Binder substitutions at the surface of an archaeal nucleoside-triphosphatase

A tyrosine, flanked in its loop by a histidine and an arginine, marks the site considered here on nucleoside-triphosphatase ENM25_05670 from a Nitrososphaeria archaeon. The binder is a 65-residue miniprotein with an acidic N-terminal loop and two helices. Every structure and every effect on binding described below comes from a computational model's assessment of the interface, and none is measured.

Target sequence: MMNLHDRLLIGVTGPPGCGKTTLVEQVASILRRDGKVVAGIITREVREGGRRIGFNIIDIETLQAVPLARESGETGPRIGRYRVYVENLDGYASDVIDRALGRGGIVIVDEVGPMELMSQRFRSVLERVLRNAREAILTLHYRSRDPLLLEAHSIVTRLIVLRRGEAGALAREVAKLFMERG

Starting binder: YDYDDDEEFSEAEEDIFEALYQLQHALLRAIREAGTPEERKRLKKAFEEFYEAMTDVLDEIAEER

Co-folded model of the target and the binder:
């Protein structure tokens, strides 16, 4: 049984470097100050000497981080120059999202993209978010053609296509959508 | 490929990408409840082919700069 009138699922897409994670972090900050439960994962790049060497998966509540990907000659799953730590998607990331879903607050999934979708457990947890979350913000990779990403596009109730520099201006508007449901 | 690093788009090209994403969202939502499951599958496939063709051309234009 679908409850279409009670769901607010925001999808955020846009080119790399446009500020998707920044928008999510700012919205989460506003919502937490308003007393909302906001939980899930974000993705932050990791730099060394100004050069991006990879990405971390971060629990948005605790700020604990594990590697998502690293520039490496290491054997294992890869996208481009990055070795992808699928084990951290299978374990840490999926555990954090699963707990966030169980709490009934606003679920954050940043990002649904080619790296994350290499994990079958991540796919399963995302499917549960898409089916069961009343409130969520999902960042969606703009170029992936994965069937689950297309399904997410069909399920999110609002789509934001973010442009560079817009994150700060949009954060309050997006947070208001969740606060007005009150 | 470097993960999502290297493309630059003009403001007009960004407008086109935004339109494509909004069309995808609106269309896929409408298709979810329309027709038979087989008809929905066919419509989704047709849109995916259209979307791929458009983004391929936009990528080529951006790379020629």
């Amino acid at each position: 049984m679908m409850n279409l009138h009670d769901r607010l699922l925001i999808g955020v897409t846009g080119p790399p470097g446009c500020g998707k994670t920044t928008l999510v972090e700012q919205v989460a900050s506003i919502l937490r100050r308003d007393g909302k439960v906001v939980a899930g994962i974000i993705t932050r790049e990791v730099r060394e000497g100004g050069r991006r060497i990879g990405f971390n998966i971060i629990d948005i509540e605790t700020l604990q981080a594990v590697p998502l990907a690293r520039e490496s000659g290491e054997t294992g799953p890869r996208i481009g120059r990055y070795r992808v730590y699928v084990e951290n998607l299978d374990g840490y990331a999926s555990d954090v999202i699963d707990r966030a879903l169980g709490r009934g607050g606003i679920v954050i999934v940043d990002e649904v993209g080619p790296m994350e979708l290499m994990s079958q457990r991540f796919r399963s947890v995302l499917e549960r978010v898409l089916r069961n979350a009343r409130e969520a913000i999902l960042t969606l990779h703009y170029r992936s053609r994965d069937p689950l990403l297309l399904e997410a596009h069909s399920i999110v109730t609002r789509l934001i296509v973010l442009r560079r520099g817009e994150a700060g201006a949009l954060a309050r508007e997006v947070a208001k959508l969740f606060m007005e449901r009150g | 490929y470097d993960y999502d690093d290297d493309e630059e788009f003009s403001e007009a090209e960004e407008d086109i990408f935004e339109a494509l994403y909004q069309l995808q969202h609106a269309l896929l939502r409408a298709i979810r409840e329309a027709g038979t499951p087989e008809e929905r599958k066919r419509l989704k496939k047709a849109f995916e082919e259209f979307y791929e063709a458009m983004t391929d051309v936009l990528d080529e234009i951006a790379e020629e700069r």

Each step makes substitutions in the binder and is compared with the reference, the best design up to that point.

1. E7D+Q24R is predicted to diminish binding sharply. In the reference, loop residue E7 forms a salt bridge with target R143, while Q24 in helix 1 grazes target L150 and H153. The variant cannot be placed reliably. A shorter acid may fall short of R143, but the two effects are inseparable. Both substitutions are discarded.

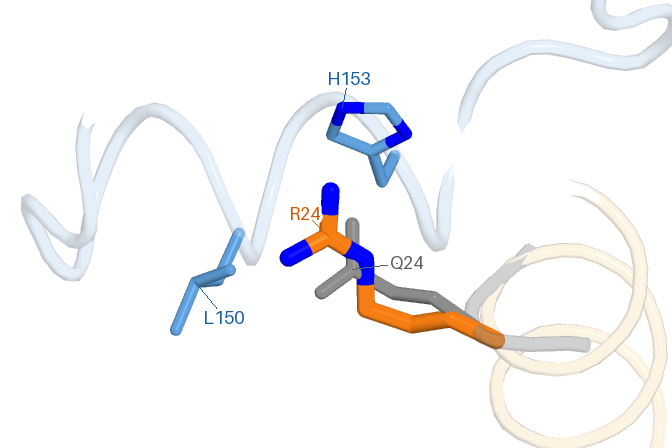
Q24R beside target L150 and H153, with the old side chain gray, the new one orange and target residues blue. In every panel, a dashed line is a polar contact in that particular model; the text goes by what most predictions agree on, which may be fewer bonds.

2. With E52K, the modelled interaction gets much weaker. This helix 2 glutamate has only marginal contact with target R145, yet the variant has no dependable pose. Repulsion between lysine and arginine is a plausible cause, and E52 is retained.

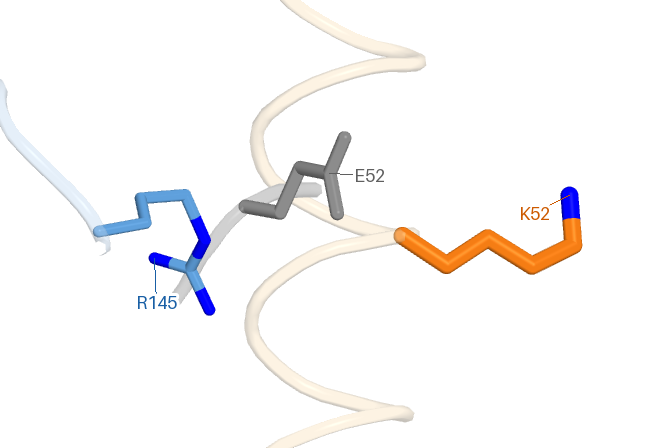
E52K near target R145, with the variant laid onto the earlier design's pose.

3. D5E is predicted to be strongly deleterious. Loop residue D5 merely brushes target P16, and glutamate preserves its charge, so the contacts do not explain why the pose becomes uncertain. The reference is unchanged.

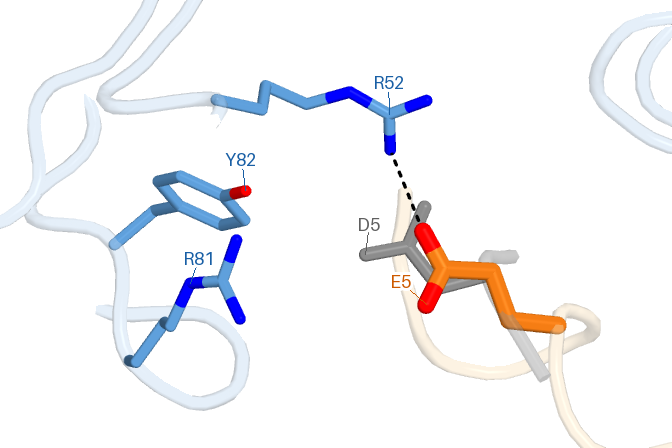
D5E with target R52, R81 and Y82.

4. Predicted binding is far weaker with Y1F. The terminal tyrosine makes faint contact with target G80, and removing its hydroxyl leaves the binder without a settled position. No recognizable contact accounts for this, and Y1 stays.

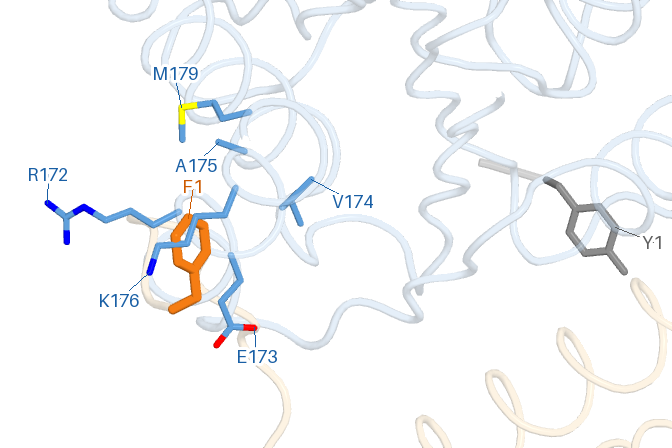
Y1F, laid onto the earlier design's pose, with target R172 to K176 and M179.

5. R32K+E48S is predicted to diminish binding. In the reference, R32 of helix 1 rests against target S154 and I155, and E48 of helix 2 against target L150. Shorter side chains may cover this target helix less well, although the variant's pose is too uncertain to tell. Neither is kept.

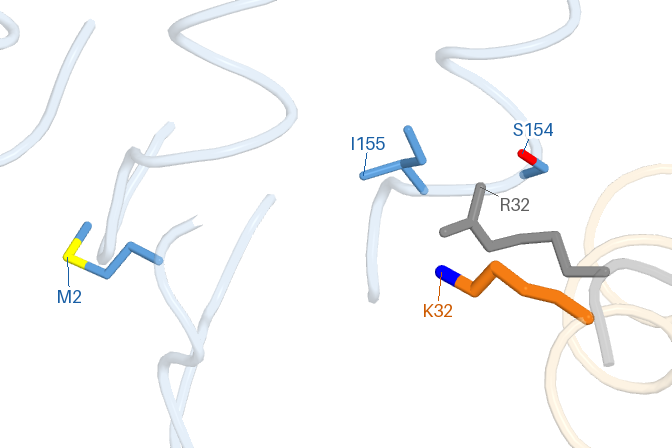
R32K with target M2, S154 and I155.

6. E18Q makes the modelled interaction much weaker. From helix 1, E18 lies against target V161 and forms a salt bridge with target R163. The amide variant finds no reliable pose. Since glutamine is similar in size, the lost charge is the likely cause, and E18 remains.

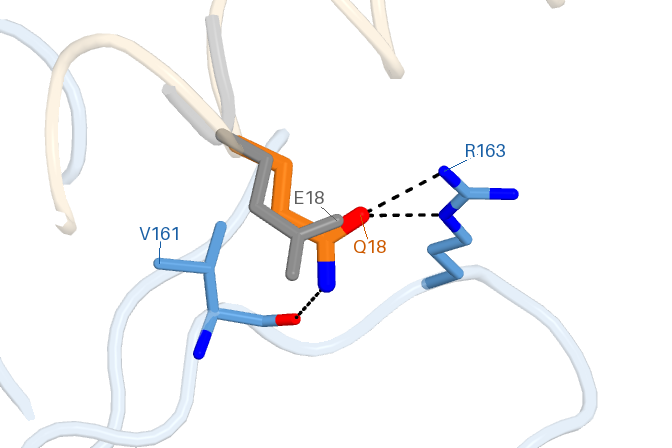
E18Q with target V161 and R163.

7. R29N is predicted to boost binding greatly. In helix 1, R29 contacts target S154 and hydrogen-bonds to the backbone of I155 and V156, whereas N29 has no persistent partner. The pose shifts: binder D5 pairs with target R47, though close to the like-charged E45, and binder E8 meets target R164. The binder loses its E7 salt bridge, Y21's contact with target V161 and Q22's hydrogen bond to target L159. The long arginine may have held it in a poorer arrangement. This variant becomes the reference.

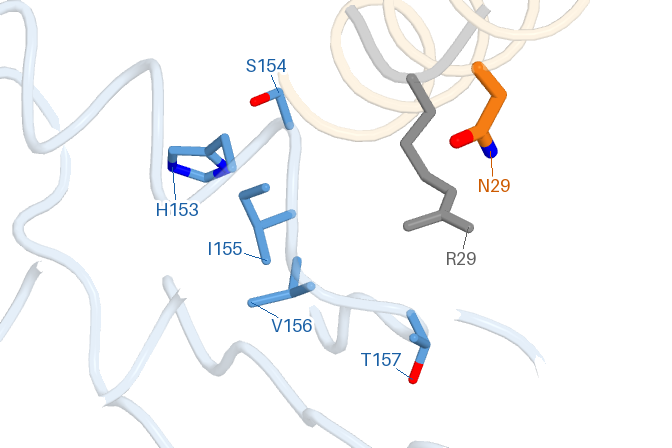
R29N beside target H153 to T157.

8. D2N is predicted to be neutral. Loop residue D2 forms a salt bridge with target R143, while N2 only skims target Y142. Binder D5 also leaves both its attractive and its repulsive neighbor, and L28 loses target L150. The D2 bridge appears dispensable, but the reference stands.

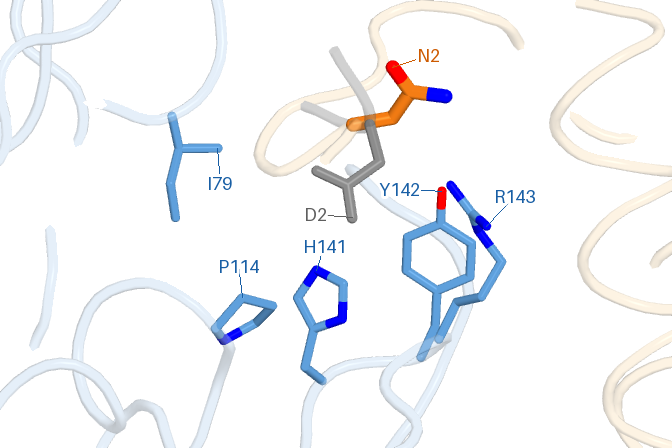
D2N with target I79, P114, H141, Y142 and R143.

9. With T55Q, predicted binding is stronger. In helix 2, T55 touches and hydrogen-bonds to target R145, and Q55 retains only the packing. Binder Y3 gains target F55, while D2 loses its salt bridge. The longer side chain may fit better along the arginine, though the contacts do not establish this. Q55 is carried forward.

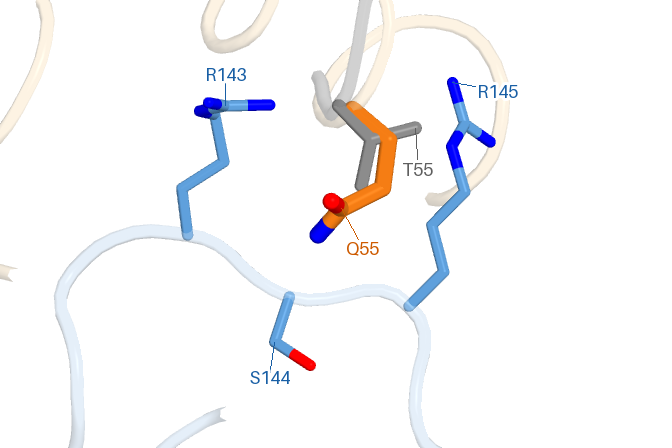
T55Q with target R143, S144 and R145.

10. The modelled interaction gets weaker with Y1Q+Y21L. Q1 loses the loop tyrosine's slight contact with target G80. In helix 1, Y21 lies among target T13, Y142 and H153 and hydrogen-bonds to the Y142 backbone, whereas L21 reaches only target V161. Binder F9 and F17 also lose contacts. The missing ring and hydroxyl at position 21 probably matter, but their effect is not isolated. The pair is dropped.

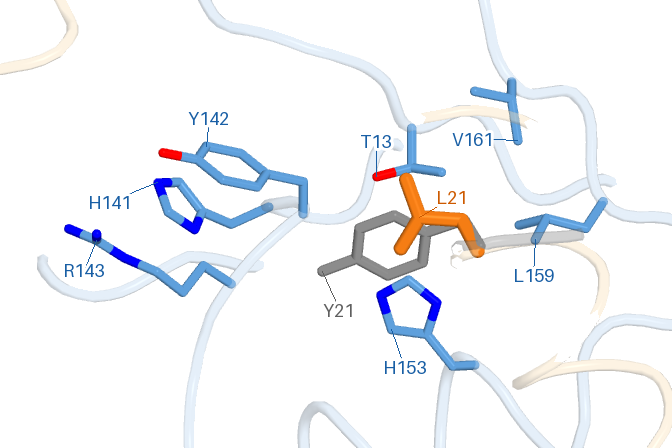
Y21L with target T13, H141, Y142, R143, H153, L159 and V161.

11. D4E+Q55D is predicted to be highly deleterious. In the loop, E4 replaces faint contacts with target P16 and R52 by a backbone hydrogen bond to R52, and in helix 2, D55 adds a salt bridge to target R145. However, binder F9 leaves target P16 and Y142, and E14 loses its bridge to target R163. The new polar contacts may not repay these losses, and neither substitution is adopted.

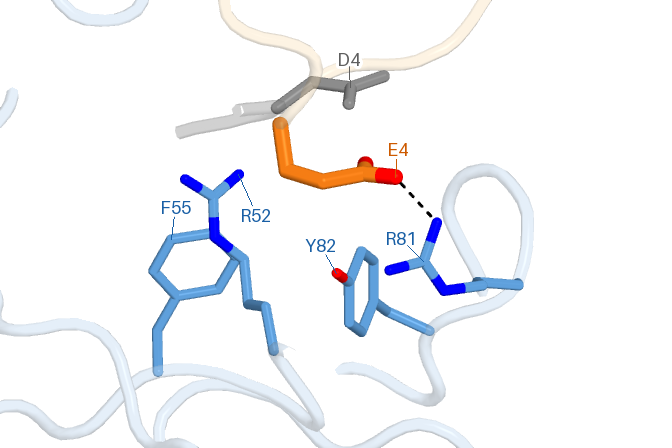
D4E with target R52, F55, R81 and Y82.

12. E14V+A62R gives weaker predicted binding. In helix 1, V14 exchanges a salt bridge with target R163 for packing against P15 and R163. In helix 2, R62 still touches target R143, as alanine does, but brings a like charge close, and binder L58 loses that contact. Repulsion is a reasonable suspect, although valine could contribute. The reference is retained.

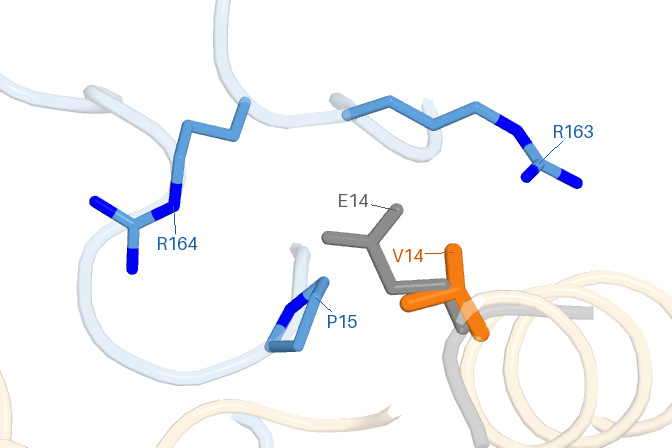
E14V with target P15, R163 and R164.

13. F17L leaves predicted binding about the same. From helix 1, F17 spans target T13, G14, P15, Y142 and V161. Leucine keeps G14, P15 and Y142, which suggests that aromaticity is unnecessary here. With no gain, F17 stays.

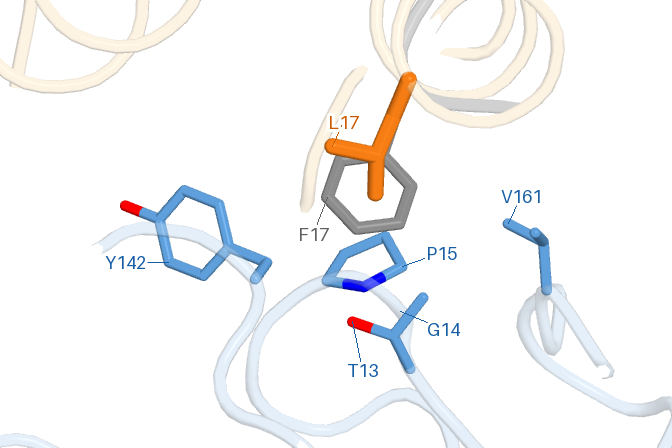
F17L with target T13, G14, P15, Y142 and V161.

14. F17A is predicted to diminish binding severely. Of the same target patch, alanine reaches only Y142. Given the tolerance of leucine, the position seems to require enough hydrophobic bulk to cover target G14 and P15. Alanine is rejected.

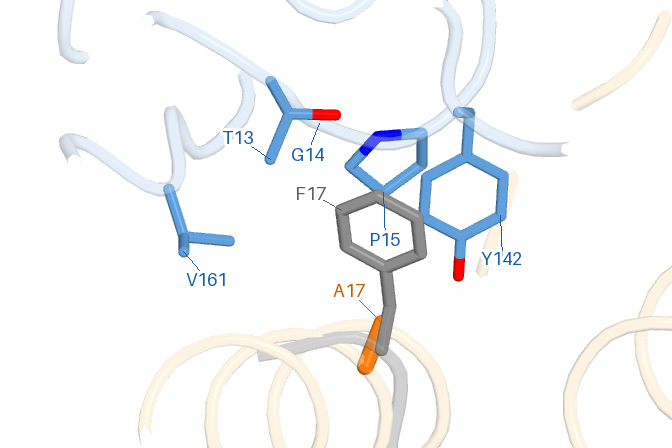
F17A with target T13, G14, P15, Y142 and V161.

15. E14M+L28A, both in helix 1, is predicted to be beneficial. M14 gives up the salt bridge with target R163 to lie against P15 and R163, while A28 keeps target S154 but releases H153. Binder F47 now meets H153 and binder H25 and R32 engage target V156, although Q24 loses its hydrogen bond to H153. Alanine may let the helices settle closer. Valine at position 14 contacts the same partners in step 12, so methionine's packing cannot be assumed responsible. Both substitutions enter the reference.

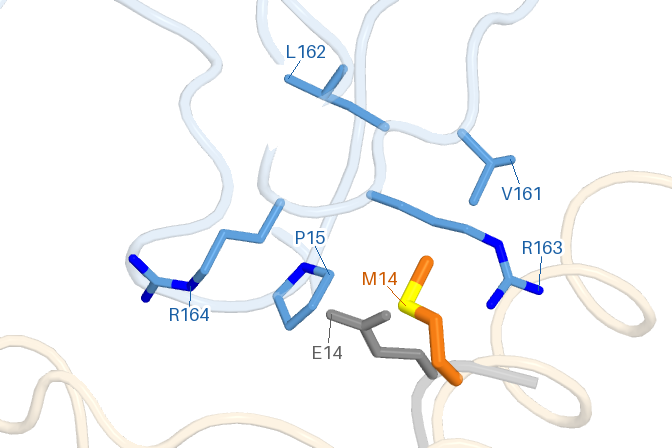
E14M with target P15, V161, L162, R163 and R164.

16. With Y1I+D59W, the modelled interaction gets far weaker. Terminal I1 loses the tyrosine's contact with target I79 and only grazes H141. In helix 2, W59 trades salt bridges to target R143 and R145 for packing against Y142 and R143, while binder F17 leaves target T13, G14 and P15. Either substitution could underlie these losses, and neither is kept.

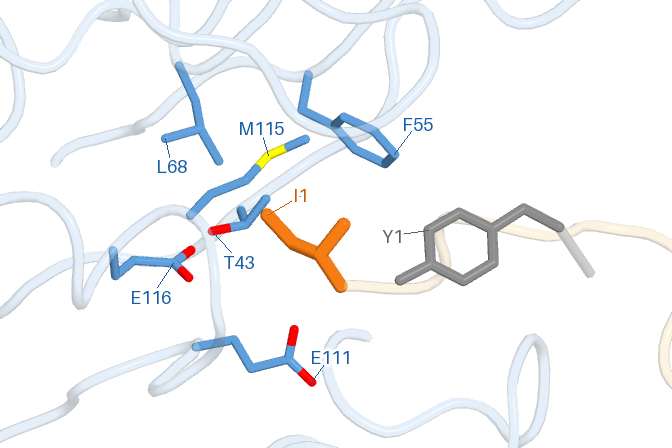
Y1I, with the old binder laid onto the new pose, alongside target T43, F55, L68, E111, M115 and E116.

The best design is that of step 15, which carries E14M+L28A+R29N+T55Q. Its interface is modelled with confidence, and its predicted binding is far stronger than that of the starting binder.

Final binder: YDYDDDEEFSEAEMDIFEALYQLQHALANAIREAGTPEERKRLKKAFEEFYEAMQDVLDEIAEER

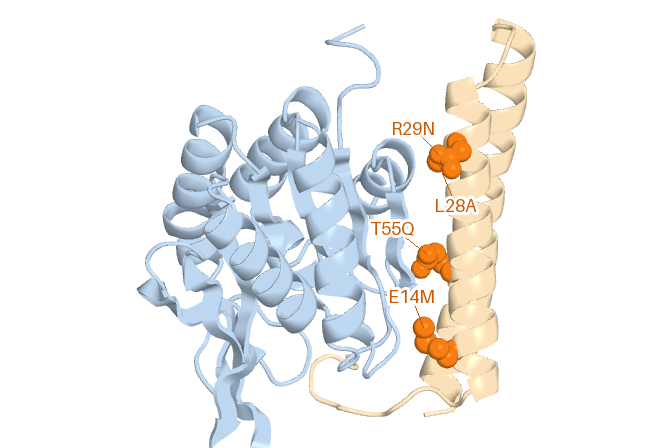
The final complex, with the target pale blue, the binder pale orange and side chains that differ from the start shown as orange spheres.

The predictions favor a hydrophobic center bordered by acids. Binder position 17 needs a substantial nonpolar side chain, phenylalanine or leucine, over target G14, P15 and Y142. Beside it, Y21 supplies a ring and a hydrogen bond to the Y142 backbone, and binder Y3, F9, F47 and Y51 extend the aromatic coverage, although these four are untested. Acidic side chains suit binder position 18, facing target R163, and probably 52 and 59, facing target R145 and R143.

The predictions also favor asparagine over arginine at binder position 29, glutamine over threonine at 55, and M14 together with A28. They argue against alanine at 17, a neutral amide at 18, positive charges facing the target's arginines and, less conclusively, replacement of Y1. Extra salt bridges do not guarantee stronger predicted binding, particularly when aromatic packing is lost alongside them.